The target is the probable chemoreceptor glutamine deamidase CheD from bacteria.

Target sequence: MRTVRVGIAESGVVVNPDSVTTLGLGSCVGVTLYDERKKIGGMVHVMLPSTELAKGGDFNKSKFADSGVPDLVDQMVRFGADRRRLVAKMAGGAQMFSVGGSGESILKIGSRNVEACRKALVGLGIPIVAEDTGGTWGRTVVLFAESGILEIRAIGRAKNQI

Starting minibinder sequence: REEEARRIVERVARRGNLDAVSALETILDPMGLLSPEIRRRLRRLKRRFRRRQERDAELAEEMVRESQ

Predicted starting complex, target first:
């Protein structure tokens, strides 16, 4: 079995018996897609909610929810997944930048990323079957192509599998 | 606004990770709040948090081994 590592603003696709992981999700959201029949899994490490935040000339689709989620669907289909069978899971989106009383919404990146990823998935007609989002802690996650289980670990917290 | 940026950087230094630092840097730059001082502090934090990422990588390897 190989484990493919996805870094910040990157994506990857794996087939059985391989796995895909991303480390230390903070305000970013790890979005996974899975085709149970084909045993194909994919992951994107979304950093920002919208391409409206793109600096001129930034063509990295995986960095933004509104471009990275559709791009991961396209990658899954190119690997042989059936778009109609895809299910999604999400992890991360922690609130890492909160300051008391300020109310600045641009600094609530974790919740904005979760909402943007949800919007992108709903707009594509892909069901979100589980999520482990929010909070104030970092998460490391692994998606196993054999099972479609997303295992989530955080330092000092119990294991979660969704 | 610049003073608030400093306070947020201090919070990320205490409670953040590489992901949080990278996201913060990307947000502050277009706002004009990524001064040379702030940029230096974020660079140092990235270096520190990158070393910590080894622990996350070891955890991911354990998760894979335990699934076998």
């Amino acid at each position: 079995m190989r484990t493919v590592r996805v870094g910040i603003a990157e994506s990857g696709v794996v087939v059985n018996p391989d796995s895909v992981t991303t480390l230390g999700l903070g305000s970013c959201v790890g979005v996974t897609l899975y085709d149970e029949r084909k045993k194909i899994g994919g992951m994107v490490h979304v950093m920002l909610p919208s391409t409206e935040l793109a600096k001129g000339g930034d063509f990295n689709k995986s960095k933004f929810a509104d471009s990275g989620v559709p791009d991961l669907v396209d990658q899954m289909v190119r690997f042989g997944a059936d778009r109609r069978r895809l299910v999604a899971k999400m992890a991360g989106g922690a609130q890492m930048f909160s300051v008391g009383g300020s109310g600045e919404s641009i600094l609530k990146i974790g919740s904005r990323n979760v909402e943007a990823c949800r919007k992108a998935l709903v707009g594509l007609g892909i069901p979100i079957v589980a999520e482990d989002t929010g909070g104030t802690w970092g998460r490391t996650v692994v998606l196993f192509a054999e099972s479609g289980i997303l295992e989530i670990r955080a330092i000092g917290r119990a294991k979660n599998q969704i | 606004r610049e003073e608030e940026a400093r306070r947020i950087v201090e919070r990320v230094a205490r409670r953040g990770n590489l992901d949080a630092v990278s996201a913060l840097e990307t947000i502050l730059d277009p706002m004009g709040l990524l001064s040379p001082e702030i940029r230096r502090r974020l660079r140092r934090l990235k270096r520190r948090f990158r070393r910590r990422q080894e622990r996350d990588a070891e955890l991911a390897e354990e998760m894979v081994r335990e699934s076998q």

Every structure and binding outcome described here is computed rather than measured.

## Variant 1

What follows from changing the binder's R to Y at position 11 and L to K at position 24?

Prediction: Binding is much weaker, with no reliable placement for the variant. Originally, R11 in the first helix hydrogen-bonds to the target's S98 backbone, and L24 in the second rests against target F97, where a charge may fit poorly. The starting sequence remains the working design until a variant improves on it.

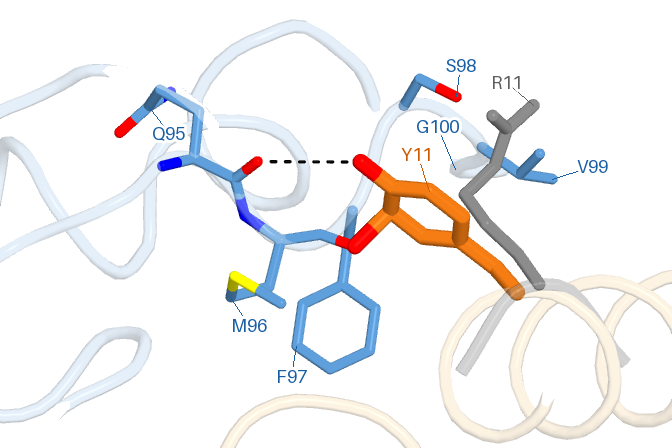
R to Y at position 11 near target F97 and S98, with old side chains gray, new ones orange and target residues blue throughout the close-ups. Dashes in these pictures mark polar contacts in a single prediction; the text counts only contacts that most of the models share.

## Variant 2

How does the third helix take D to A at position 56 and M to L at position 63?

Prediction: The modelled interaction gets far weaker, and the binder's position becomes uncertain. D56 originally touches target L23, while M63 lies across target T140–V142 and E151–R153. Branched leucine may follow those strands less well than flexible methionine.

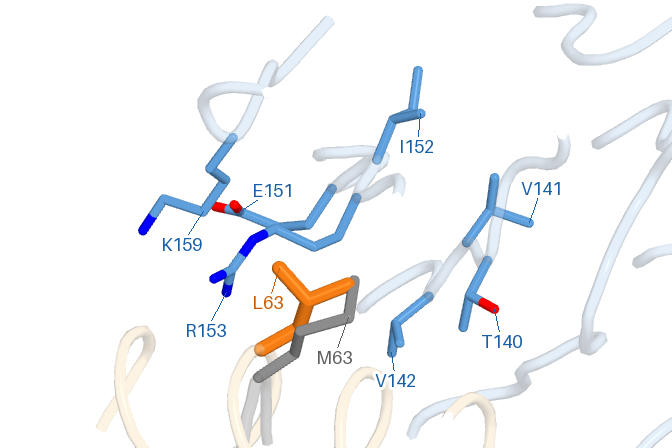
M to L at position 63, beside target T140–V142 and E151–R153.

## Variant 3

What about D to H at position 19 with Q to E at position 53?

Prediction: This variant is predicted to bind far worse, with no dependable bound structure. D19, early in the second helix, originally hydrogen-bonds to the target's G26–C28 backbone and H45, an arrangement a bulky ring probably cannot reproduce. The replaced Q53 borders target L23.

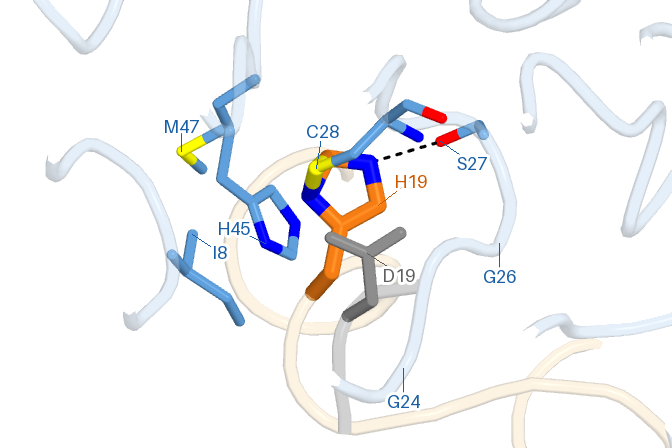
D to H at position 19, near target G26, S27, C28 and H45.

## Variant 4

What happens with R to F at position 11 and D to Q at position 56?

Prediction: Binding is weaker. F11 meets target M96 and F97 but cannot make arginine's hydrogen bond to S98. Q56 exchanges contact with target L23 for a hydrogen bond to T140, and binder I8 loses target F97. The new contacts apparently do not repay the losses.

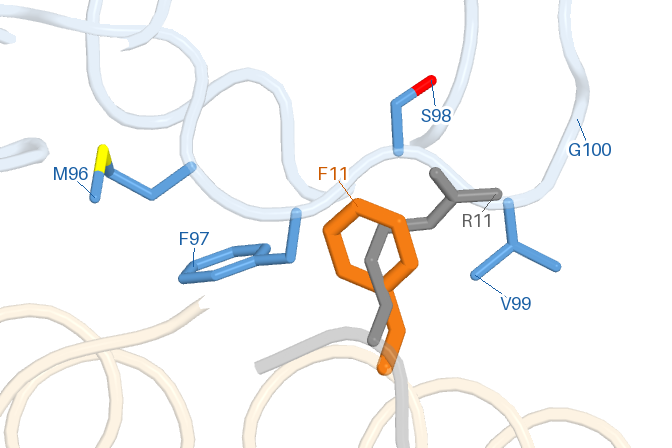
R to F at position 11, beside target M96, F97 and S98.

## Variant 5

How does V to L at position 12 fare alongside D to A at position 56?

Prediction: The modelled interaction gets weaker. L12, in the first helix, keeps valine's contact with target F97, but short A56 only grazes target L23. Binder A20 also loses target M96 and F97. Shortening position 56 is a plausible cost, though it is not tested alone.

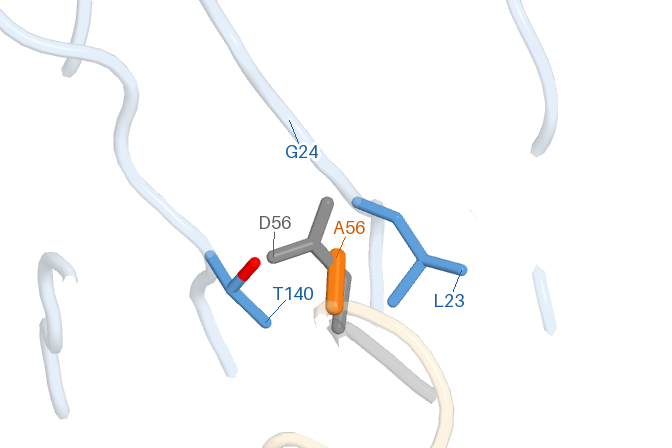
D to A at position 56, near target L23, G24 and T140.

## Variant 6

In the second helix, what comes of A to E at position 20 and S to V at position 22?

Prediction: Binding is stronger, and this becomes the working design. E20 keeps alanine's contacts with target M96 and F97 and adds hydrogen bonds to S27. V22 nestles against target I8 and M47, which serine only brushes. Either the polar links or the fuller hydrophobic fit could account for the gain.

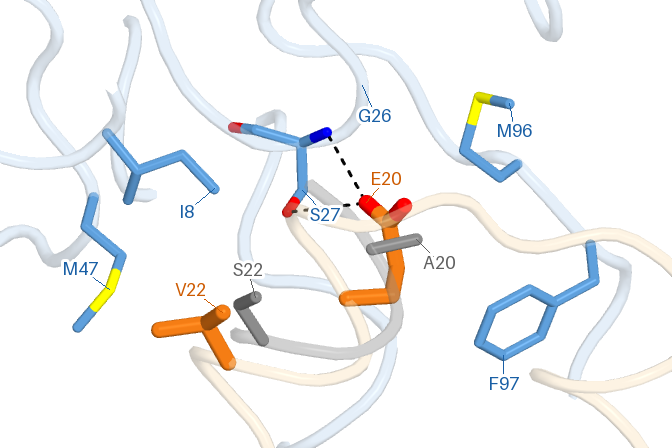
A to E at position 20 and S to V at position 22, among target I8, S27, M47, M96 and F97.

## Variant 7

What if V to L at position 12 is paired with P to Y at position 30?

Prediction: The variant is predicted to bind better, and both substitutions carry forward. L12 again touches target F97. Proline at the second helix's far end makes no lasting target contact, whereas Y30 reaches target L53 and I106. Covering these hydrophobic side chains plausibly helps.

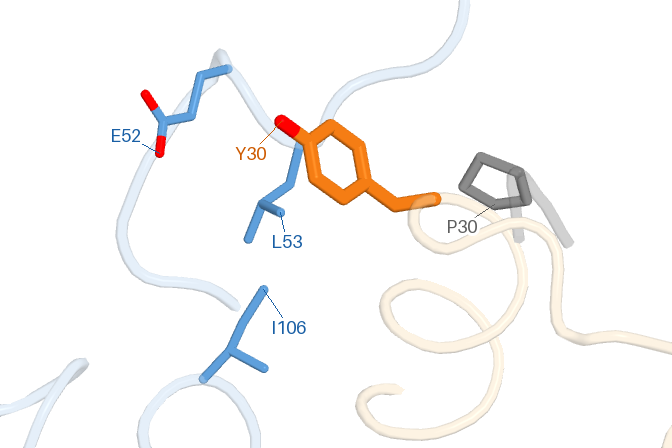
P to Y at position 30, beside target E52, L53 and I106.

## Variant 8

How does the third helix respond to A to Q at position 57 and V to W at position 64?

Prediction: The modelled interaction gets much weaker. Q57 reaches target L23 more fully than alanine does, but W64 retains only M1 of valine's target partners M1, T3 and V142. Tryptophan may be too bulky here. Binder L59 also loses target R153.

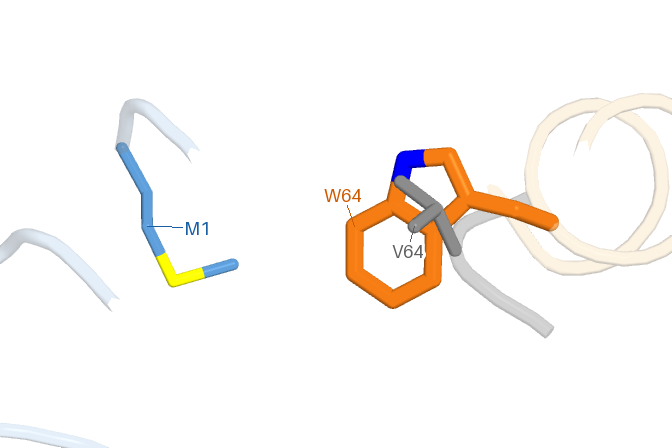
V to W at position 64 near target M1, with the old binder superimposed on the new pose.

## Variant 9

What results from A to G at position 23 and V to Y at position 64?

Prediction: Binding is far weaker. Binder G23 lacks the methyl group that meets target I109, and glycine may also loosen the second helix. Y64 merely skims target T3 and its surroundings, giving up valine's close fit.

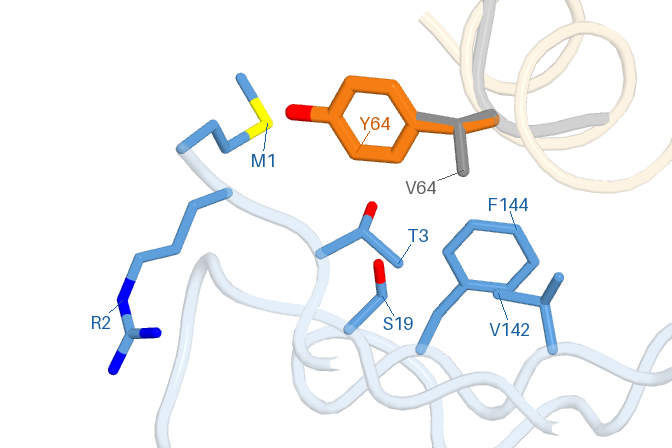
V to Y at position 64, near target M1, T3, V142 and F144.

## Variant 10

What is the effect of L to A at position 12 and E to D at position 20?

Prediction: Binding is about the same, so the working design stays. A12 still touches target F97. D20 hydrogen-bonds to target S27 and touches F97, though it loses G26 and M96. Both positions seem to tolerate shorter side chains that preserve these central contacts.

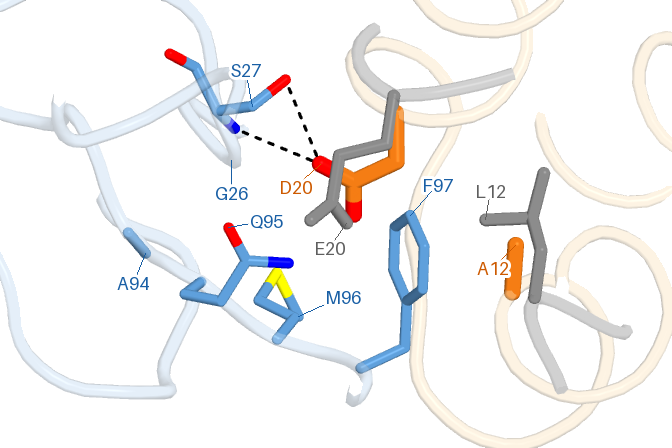
L to A at position 12 and E to D at position 20, near target S27, M96 and F97.

## Variant 11

How do I to E at position 27 and E to P at position 66 work out?

Prediction: The variant is predicted to bind much worse. Binder I27 sits among target L48, I106 and I109. Glutamate there gains a salt bridge to target R112 but brings charge into a hydrophobic patch, probably at a cost. P66 gives up the salt bridge to target R153 and may distort the third helix's end.

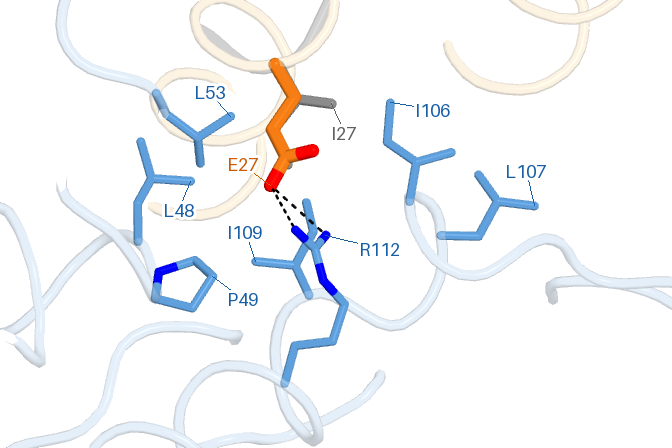
I to E at position 27, among target L48, L53, I106, I109 and R112.

## Variant 12

What follows from L to H at position 24 and L to P at position 59?

Prediction: The modelled interaction gets far weaker. H24 touches target F97 and I109, more contact than leucine makes in the working design. P59, however, loses target R153. Since proline lacks the backbone hydrogen that a helix needs, it may disrupt the third helix.

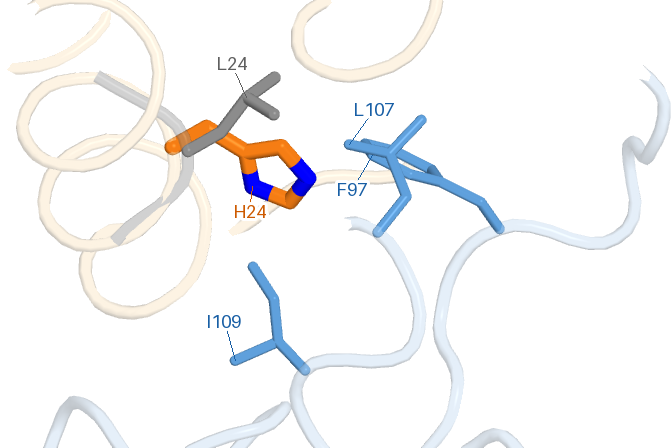
L to H at position 24, near target F97, L107 and I109.

## Variant 13

What do T to A at position 26 and L to F at position 28 do in the second helix?

Prediction: Binding is stronger, and this variant takes over as the working design. A26 keeps threonine's contact with target L48, while F28 reaches target L107, extending hydrophobic coverage where leucine has no consistent partner. Binder D19 also regains its hydrogen bond to target H45. The substitutions' separate contributions are unknown.

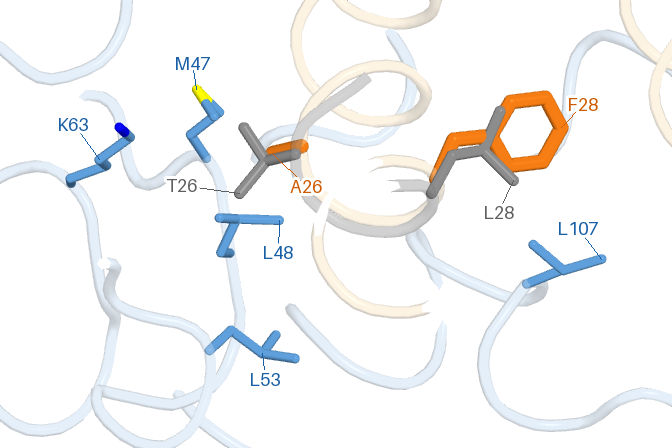
T to A at position 26 and L to F at position 28, near target L48 and L107.

## Variant 14

What happens with E to P at position 20 and V to A at position 64?

Prediction: The modelled interaction gets much weaker. P20 keeps only target M96, losing F97 and the hydrogen bonds to S27. A64 scarcely reaches target M1 and T3, both of which valine contacts. Either loss could matter.

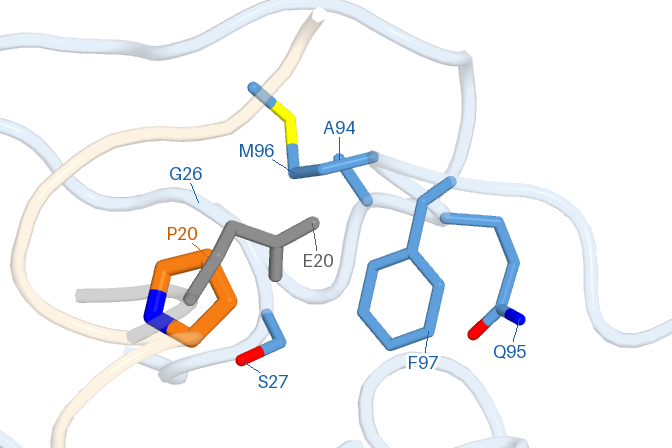
E to P at position 20, beside target G26, S27, M96 and F97.

## Variant 15

How does the binder take D to E at position 19 and E to K at position 66?

Prediction: It is predicted to bind far worse. E19 touches target I8, C28 and H45 without aspartate's hydrogen bonds, suggesting that length matters even when charge is kept. K66 replaces the salt bridge to target R153 with a likely repulsion between positive charges.

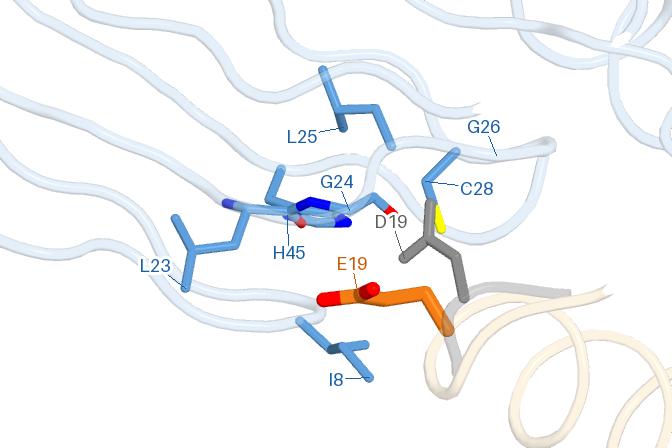
D to E at position 19, near target I8, G26, C28 and H45.

## Variant 16

What comes of N to M at position 17 and L to S at position 59?

Prediction: Binding is weaker. M17, in the loop before the second helix, spreads across target G24, L25, M96 and G138 but forfeits asparagine's hydrogen bond to the G24 backbone. Small S59 loses target R153, and binder D19 loses its bond to target H45. Broader contact apparently does not compensate.

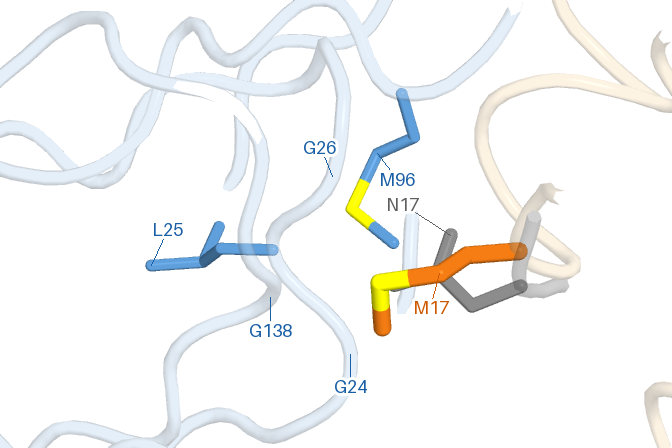
N to M at position 17, among target G24, L25, M96 and G138.

## Variant 17

What about D to P at position 19 with M to I at position 63?

Prediction: The modelled interaction gets far weaker. P19 touches target I8, G24 and H45 but cannot supply aspartate's hydrogen bonds. I63 gains target F144 while losing T140, V141 and I152, perhaps because it lacks methionine's reach.

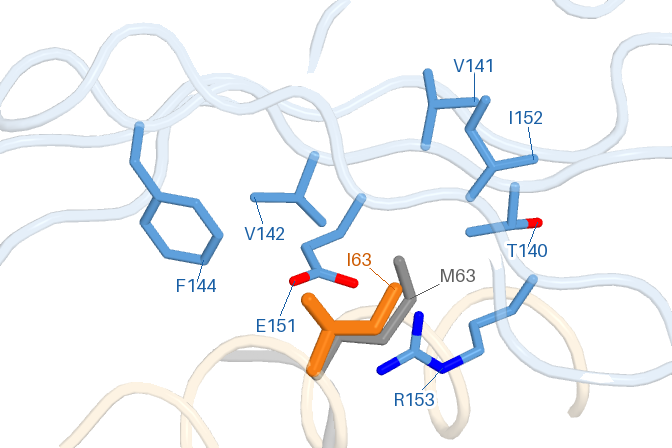
M to I at position 63, beside target T140–V142, F144 and E151–R153.

## What the target wants

Variant 13 is the best design overall and is predicted to bind far better than the start. It carries the substituted residues L12, E20, V22, A26, F28 and Y30.

Final sequence: REEEARRIVERLARRGNLDEVVALEAIFDYMGLLSPEIRRRLRRLKRRFRRRQERDAELAEEMVRESQ

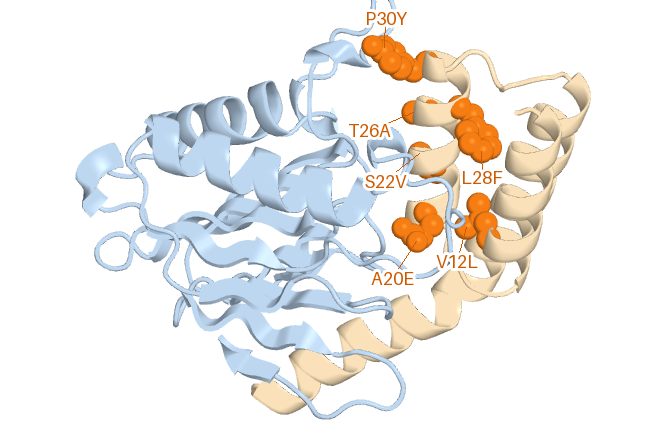
The final complex, with the target pale blue, the binder pale orange and side chains that differ from the start as orange spheres.

Substitutions come in pairs, so preferences at single positions are inferences. The predictions favor a polar anchor around the target's G24–C28 loop, with binder N17, aspartate specifically at 19, and glutamate or aspartate at 20. They also favor binder R11 bonding to the target's S98 backbone, with leucine or alanine at 12 against target F97.

Along the second helix, they favor hydrophobic coverage: binder V22 against target I8 and M47, A23 against target I109, I27 among target L48, I106 and I109, and aromatic rings at 28 and 30 reaching target L107, L53 and I106. In the third helix, they favor binder D56 by target L23 and T140, flexible M63 across the target's strands, medium-sized V64 by target M1 and T3, and L59 and E66 beside target R153.

The predictions argue against proline within these contact helices, charge at binder positions 24 or 27, a positive residue at 66, and either bulky rings or alanine at 64. Extra contact that displaces an established hydrogen bond generally looks like a poor trade.